Changes to a minibinder against a Berkelbacteria SRPBCC protein

The target was an SRPBCC domain-containing protein from Berkelbacteria bacterium.

Target sequence: MKTRTIDQTVVIPAKPQEVYDAWIDPEEHSAMTGGAAGGEAKVGGEFLAWDGYITGTYLELVPGKKIVCDWQTSEWPEGAEPSRLELTFTPKDDGTEIHLIHSNIPPHDADYETGWHQSYWEPMREYFSSR

Starting binder sequence: MKEFEDTLYRLMRRMRFKDREYYEILYRAYEGVKKGDKDLLFEVLEKVPSFPELSKLPPDIREVFEVLRKIKRELYREALEERRRRR

This is the structural model for those sequences.
Amino acid sequence: MKTRTIDQTVVIPAKPQEVYDAWIDPEEHSAMTGGAAGGEAKVGGEFLAWDGYITGTYLELVPGKKIVCDWQTSEWPEGAEPSRLELTFTPKDDGTEIHLIHSNIPPHDADYETGWHQSYWEPMREYFSSR
Amino acid sequence: MKEFEDTLYRLMRRMRFKDREYYEILYRAYEGVKKGDKDLLFEVLEKVPSFPELSKLPPDIREVFEVLRKIKRELYREALEERRRRR
Repeated sequence: MKTRTIDQTVVIPAKPQEVYDAWIDPEEHSAMTGGAAGGEAKVGGEFLAWDGYITGTYLELVPGKKIVCDWQTSEWPEGAEPSRLELTFTPKDDGTEIHLIHSNIPPHDADYETGWHQSYWEPMREYFSSR
Repeated sequence: MKEFEDTLYRLMRRMRFKDREYYEILYRAYEGVKKGDKDLLFEVLEKVPSFPELSKLPPDIREVFEVLRKIKRELYREALEERRRRR
């Protein structure tokens, strides 16, 4: 069975540590997206996002630089193996370049390519631009 | 919040005879925005599921979820800002 990988690079108008902190802080994650987030920001900690639609476990956390986690949705069959999400944050001009690698995605009908833009990058840009 | 009032009114009127459940959600959200009633807004929006993939929805339903998402973001942002100011 073939899996898919999504590879996206975007620029967010905030410093790398600010973007990293907003991602892992449930209150700020909720404020950026409009979907409730929760969890414990530690290796082995479980998290949820988008009111529980997304769940996962943090696998690697490098403050201001990198987040690696398992990632799955409530739409995936019970017992399906989670995908892998890797985010890297590097300085770019006055902001942050986020490099997203979302790998081991099982075949199904969800359009996560568009979903990352509509549900994360666009709201995040607006959030950091309006503060 | 006032910036959402006209959009909610228009969508509410459109849904009146198309989808009773969306009409009622929009009506309550409209009342919450009009009156500045954040408790009502949290109650209404807590029960509306959030889906990250808006592009797959019919256009008129997509507009409903778009405005509700924006209201949810504004509510969370106002709560976060209020907490930070009081620290």

All structures and binding effects here were predicted, and experiments might show something different.

The first round put alanine in place of the binder's Ser55, isoleucine in place of Lys72 and lysine in place of Arg77. This binder was a far weaker predicted hit than the starting sequence, and could not be placed reliably on the target. Ser55, in a loop, had made a backbone hydrogen bond to target Gln118. On the binder's fourth helix, Lys72 had formed a salt bridge with target Asp51, and Arg77 had hydrogen-bonded to the backbone of target Ala31 and Met32. No single change could be blamed.

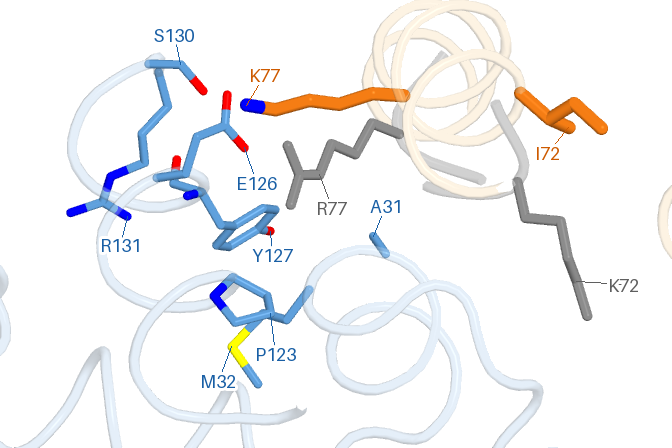
Lys77 and Ile72 overlaid on the earlier pose near target Ala31, Met32 and Tyr127, with old side chains gray, new ones orange and target residues blue. Each close-up shows one of several predicted models, with close polar atoms joined by dashes; a bond that most other predictions lack is treated as absent in the text.

Leucine in place of the binder's loop residue Glu53 was predicted to improve binding. The glutamate had lain against target Ala110 and Asp111, hydrogen-bonding to the latter's backbone, whereas leucine rested on target Tyr112. Trading a negative charge beside an aspartate for a hydrophobic contact may explain the gain. This became the parent sequence.

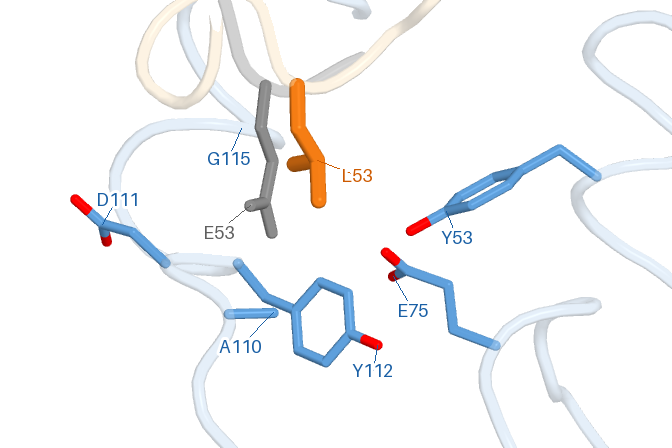
Leucine in place of Glu53, near target Ala110, Asp111 and Tyr112.

Next came aspartate in place of Leu53, methionine in place of Arg69 and lysine in place of Arg83. Against the target, this form was predicted to perform worse than the parent sequence. Asp53 brought a like charge close to target Asp111, and Met69 kept arginine's contact with target Trp50 but lost its hydrogen bond to Ser119. Either could have hurt, as could the lost contacts of binder Pro52. Lys83 preserved a salt bridge with target Glu27.

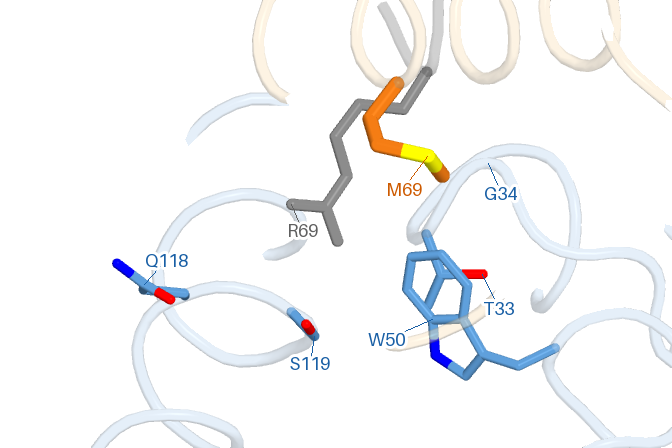
Methionine in place of Arg69, near target Gly34, Trp50 and Ser119.

The binder with serine in place of Arg69 and glutamine in place of Arg77 was a weaker predicted hit than its parent. Gln77 hydrogen-bonded to the backbone of target Ala31 and touched Tyr127, but Ser69 made no lasting contact. Serine's inability to reach target Trp50 and Ser119 seemed the likelier cause.

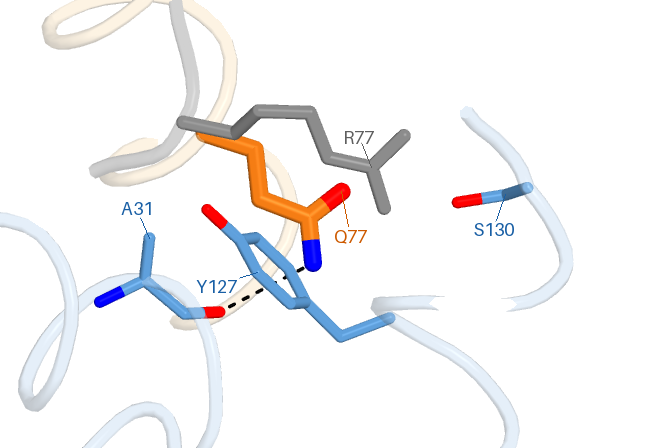
Glutamine in place of Arg77, near target Ala31 and Tyr127.

Tyrosine in place of Pro49, isoleucine in place of Tyr76 and tyrosine in place of Arg77 were together predicted to impair binding severely. The binder shifted on the target. Tyr76 had covered target Ser30, Ala31 and Gly34; now Tyr49 occupied part of that patch, while Ile76 moved to target Ala36, Ala37 and Leu48, and Tyr77 to Gly38 and Gly39. Losing the flat ring at position 76 may have contributed.

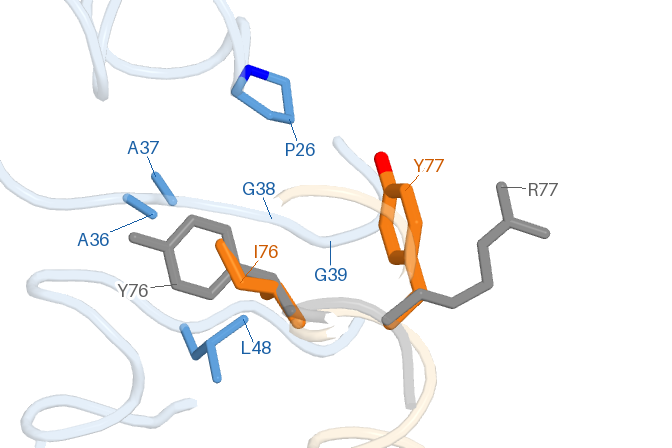
Ile76 and Tyr77 near target Ala36, Ala37, Gly38, Gly39 and Leu48, with the old binder overlaid on the new pose.

The form with only isoleucine in place of Lys72 was predicted to perform far worse than the parent sequence, and no dependable bound arrangement emerged. Lysine had lain along target Gly34 and paired with Asp51, which a branched, uncharged side chain could not reproduce. This change might have sufficed to explain the first round.

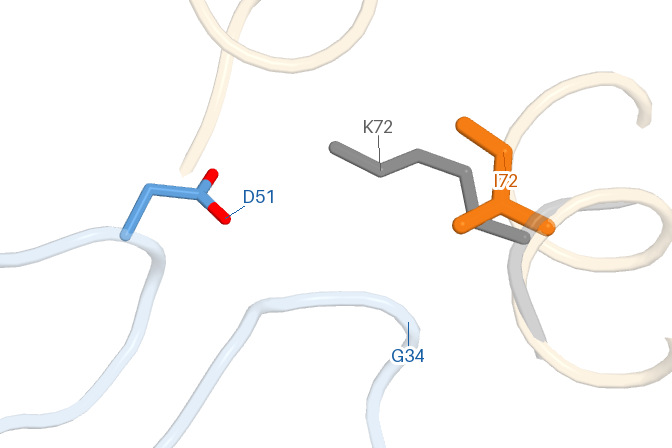
Isoleucine in place of Lys72, near target Gly34 and Asp51.

With phenylalanine in place of Leu53, glutamate in place of Arg73 and histidine in place of Arg87, the binder was a weaker predicted hit than its parent. Arg73 had stretched across target Met32, Thr33, Gly34 and Pro123 and formed a salt bridge with Glu126. Glu73 touched only Gly34 and probably repelled Glu126. Phe53 reached additional target residues, so its share was unclear, and position 87 stayed off the interface.

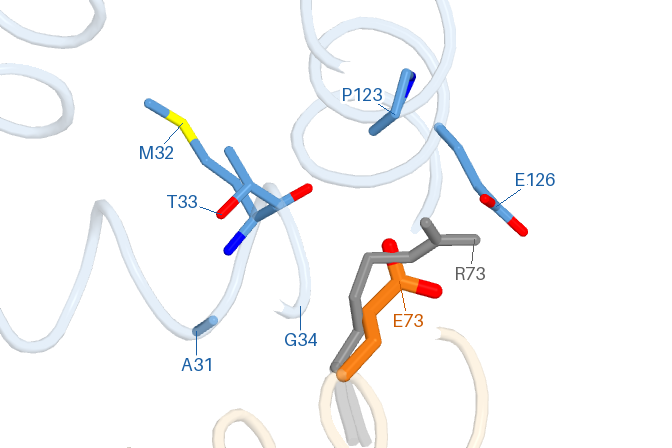
Glutamate in place of Arg73, near target Gly34, Pro123 and Glu126.

Methionine in place of Arg77 with lysine in place of Arg87 made essentially no difference to predicted binding. Position 77 swapped contact with target Ala31 for Tyr127, binder Arg73 gained hydrogen bonds to the target backbone, and Lys87 made no lasting contact. Arginine thus seemed dispensable at 77. The parent sequence was retained.

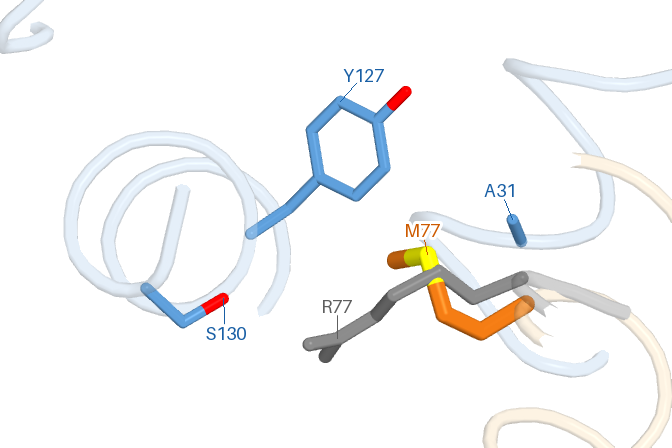
Methionine in place of Arg77, near target Ala31 and Tyr127.

The following round put aspartate in place of Ser55 and phenylalanine in place of both Arg69 and Tyr76. This form was predicted to perform worse than the parent sequence. Phe76 covered much the same patch as tyrosine. More suspect were Asp55, which hydrogen-bonded to target Gln118 but sat near the negative Asp111, and Phe69, which met target Trp50 without bonding to Ser119.

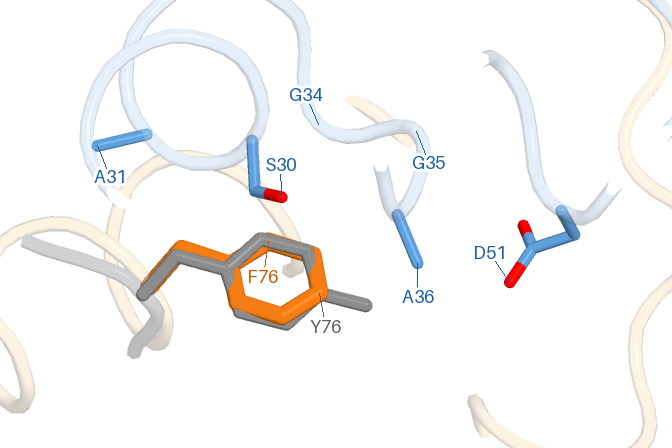
Phenylalanine in place of Tyr76, near target Ser30, Ala31, Gly34 and Ala36.

The binder with lysine in place of Arg69 was a weaker predicted hit than its parent. Lysine kept the positive charge and the contact with target Trp50, but lost the hydrogen bond to Ser119, as methionine, serine and phenylalanine had. Arginine's longer reach and flat, hydrogen-bonding tip apparently mattered beyond its charge.

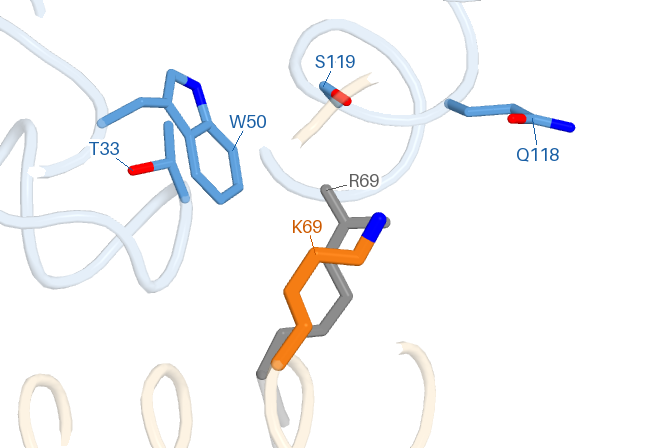
Lysine in place of Arg69, near target Trp50 and Ser119.

Glutamate in place of Lys72 was predicted to impair binding. It still touched target Gly34, but replaced the salt bridge to Asp51 with a like charge. Along with the isoleucine result, this suggested a need for a positive side chain, although charge alone did not explain why isoleucine had fared worse.

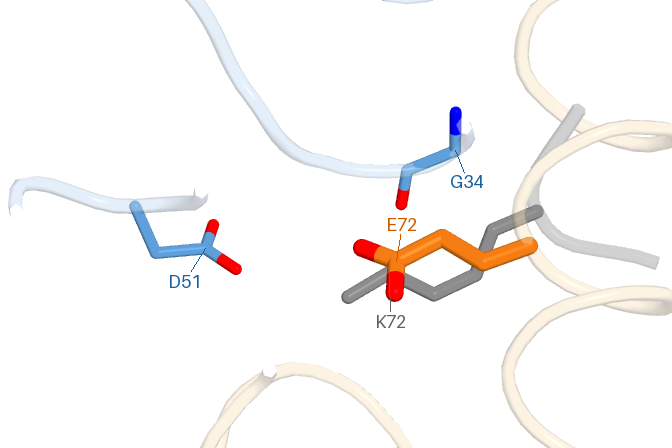
Glutamate in place of Lys72, near target Gly34 and Asp51.

The form with valine in place of Pro52 was predicted to perform worse than the parent sequence. Proline had nestled against target Trp50 and Tyr53, with a backbone hydrogen bond to Ser119. Valine held none of these, and binder Lys56 lost a salt bridge with target Glu75. The rigid proline ring may have shaped the loop to fit the aromatic surface.

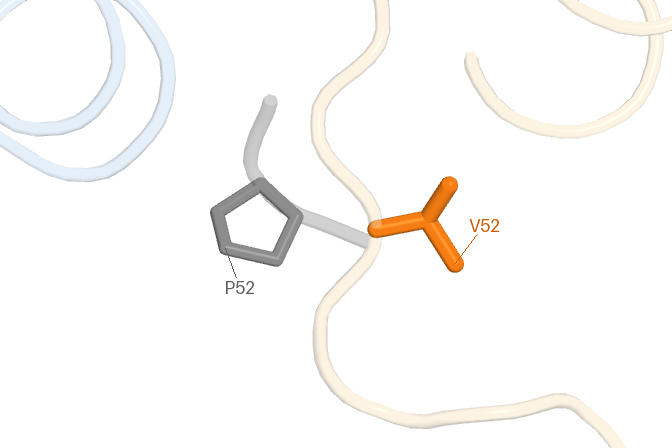
Valine in place of Pro52, with the old binder overlaid on the new pose.

With isoleucine in place of Leu80 and lysine in place of Arg83, the binder was a stronger predicted hit than its parent. Leucine had touched target Glu28, and isoleucine reached Glu27 as well, while Lys83 maintained the salt bridge with Glu27. The end of the helix may have fitted better, though neither change could be credited alone. Both entered the parent sequence.

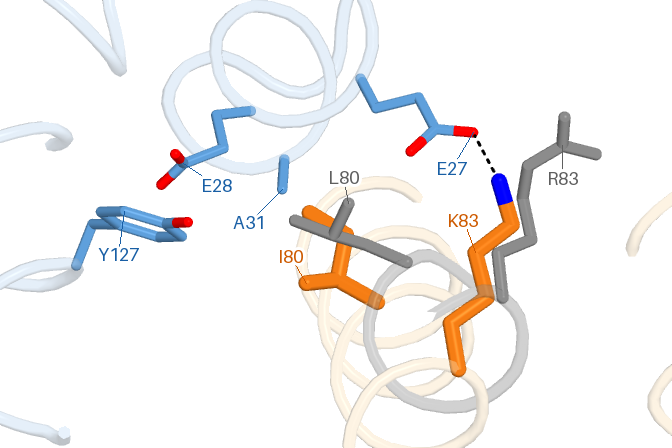
Ile80 and Lys83, near target Glu27 and Glu28.

Glutamate in place of Leu53 with tyrosine in place of Lys83 greatly impaired predicted binding. Glu53 regained its hydrogen bond to the backbone of target Asp111 but left Tyr112, and Tyr83 gave up the salt bridge with target Glu27. Losing contacts in both the loop and the helix likely cost more than was recovered when binder Lys72 renewed its pairing with target Asp51, which had lapsed in the parent.

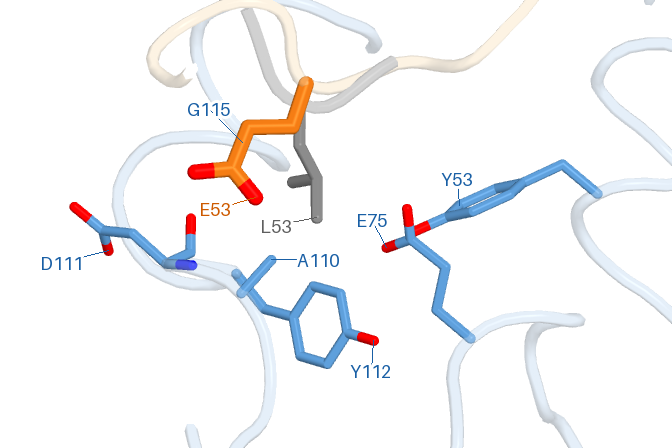
Glutamate in place of Leu53, near target Ala110, Asp111 and Tyr112.

Another round put valine in place of Ile25 and arginine in place of both Pro49 and Phe51. This form was predicted to perform better than the parent sequence. None of the new side chains steadily touched the target, and Phe51's contact with target Tyr53 was lost, so the benefit may have been indirect. Binder Ser55 gained a hydrogen bond to target Asp111, and Lys72 engaged the Gly34 backbone and Asp51. The changes were carried forward together.

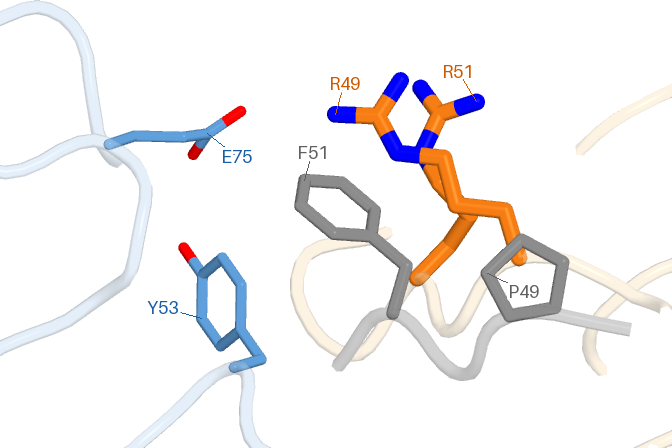
Arg49 and Arg51, with target Tyr53 and Glu75.

The binder with only phenylalanine in place of Leu53 was a weaker predicted hit than its parent. Leucine had rested on target Ala110 and Tyr112; the ring reached Tyr53, Trp71, Tyr112 and Gly115. However, binder Ser55 and Lys72 lost their new hydrogen bonds, suggesting that the extra bulk disturbed the fit elsewhere.

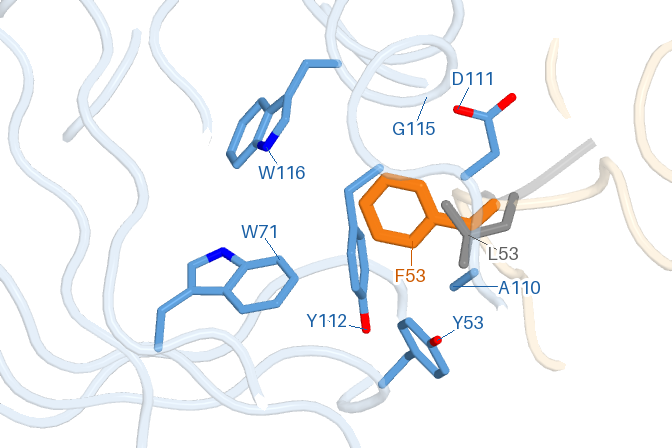
Phenylalanine in place of Leu53, near target Tyr53, Trp71, Tyr112 and Gly115.

The best design carried Val25, Arg49, Arg51, Leu53, Ile80 and Lys83. It was predicted to bind far better than the starting binder, with a confidently modelled interface.

Final binder sequence: MKEFEDTLYRLMRRMRFKDREYYEVLYRAYEGVKKGDKDLLFEVLEKVRSRPLLSKLPPDIREVFEVLRKIKRELYREAIEEKRRRR

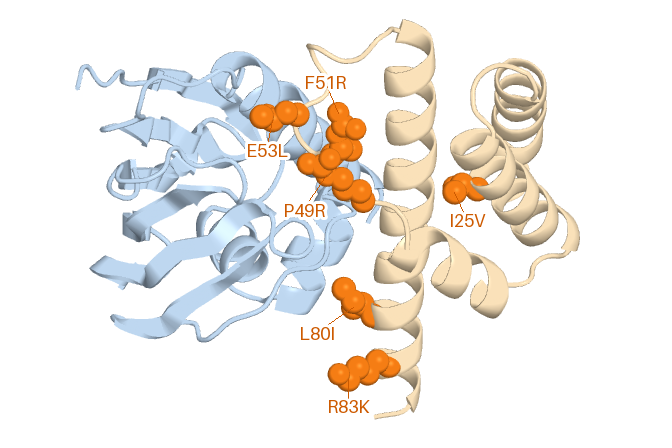
The final complex, with the target pale blue, the binder pale orange and the changed side chains as orange spheres.

The predictions favored a binder that gripped this target with a loop and a helix. In the loop, they favored proline at 52 against target Trp50 and Tyr53, and a medium-sized hydrophobic residue, leucine, at 53 against Tyr112. Binder Ser50, Ser55 and Lys56 added polar links to target Asp51, Asp111 and Asp109, respectively. On the helix, the clearest preferences were arginine at 69 for target Trp50 and Ser119, and lysine at 72 for Asp51. Support came only from combined changes for arginine at 73 facing target Glu126, an aromatic ring at 76 over Ser30, Ala31 and Gly34, isoleucine at 80, and a positive residue at 83 facing Glu27. The predictions argued against acidic side chains beside the target's carboxylates, isoleucine at 72, the tested substitutes for Pro52 and Arg69, and phenylalanine at 53 despite its wider contact.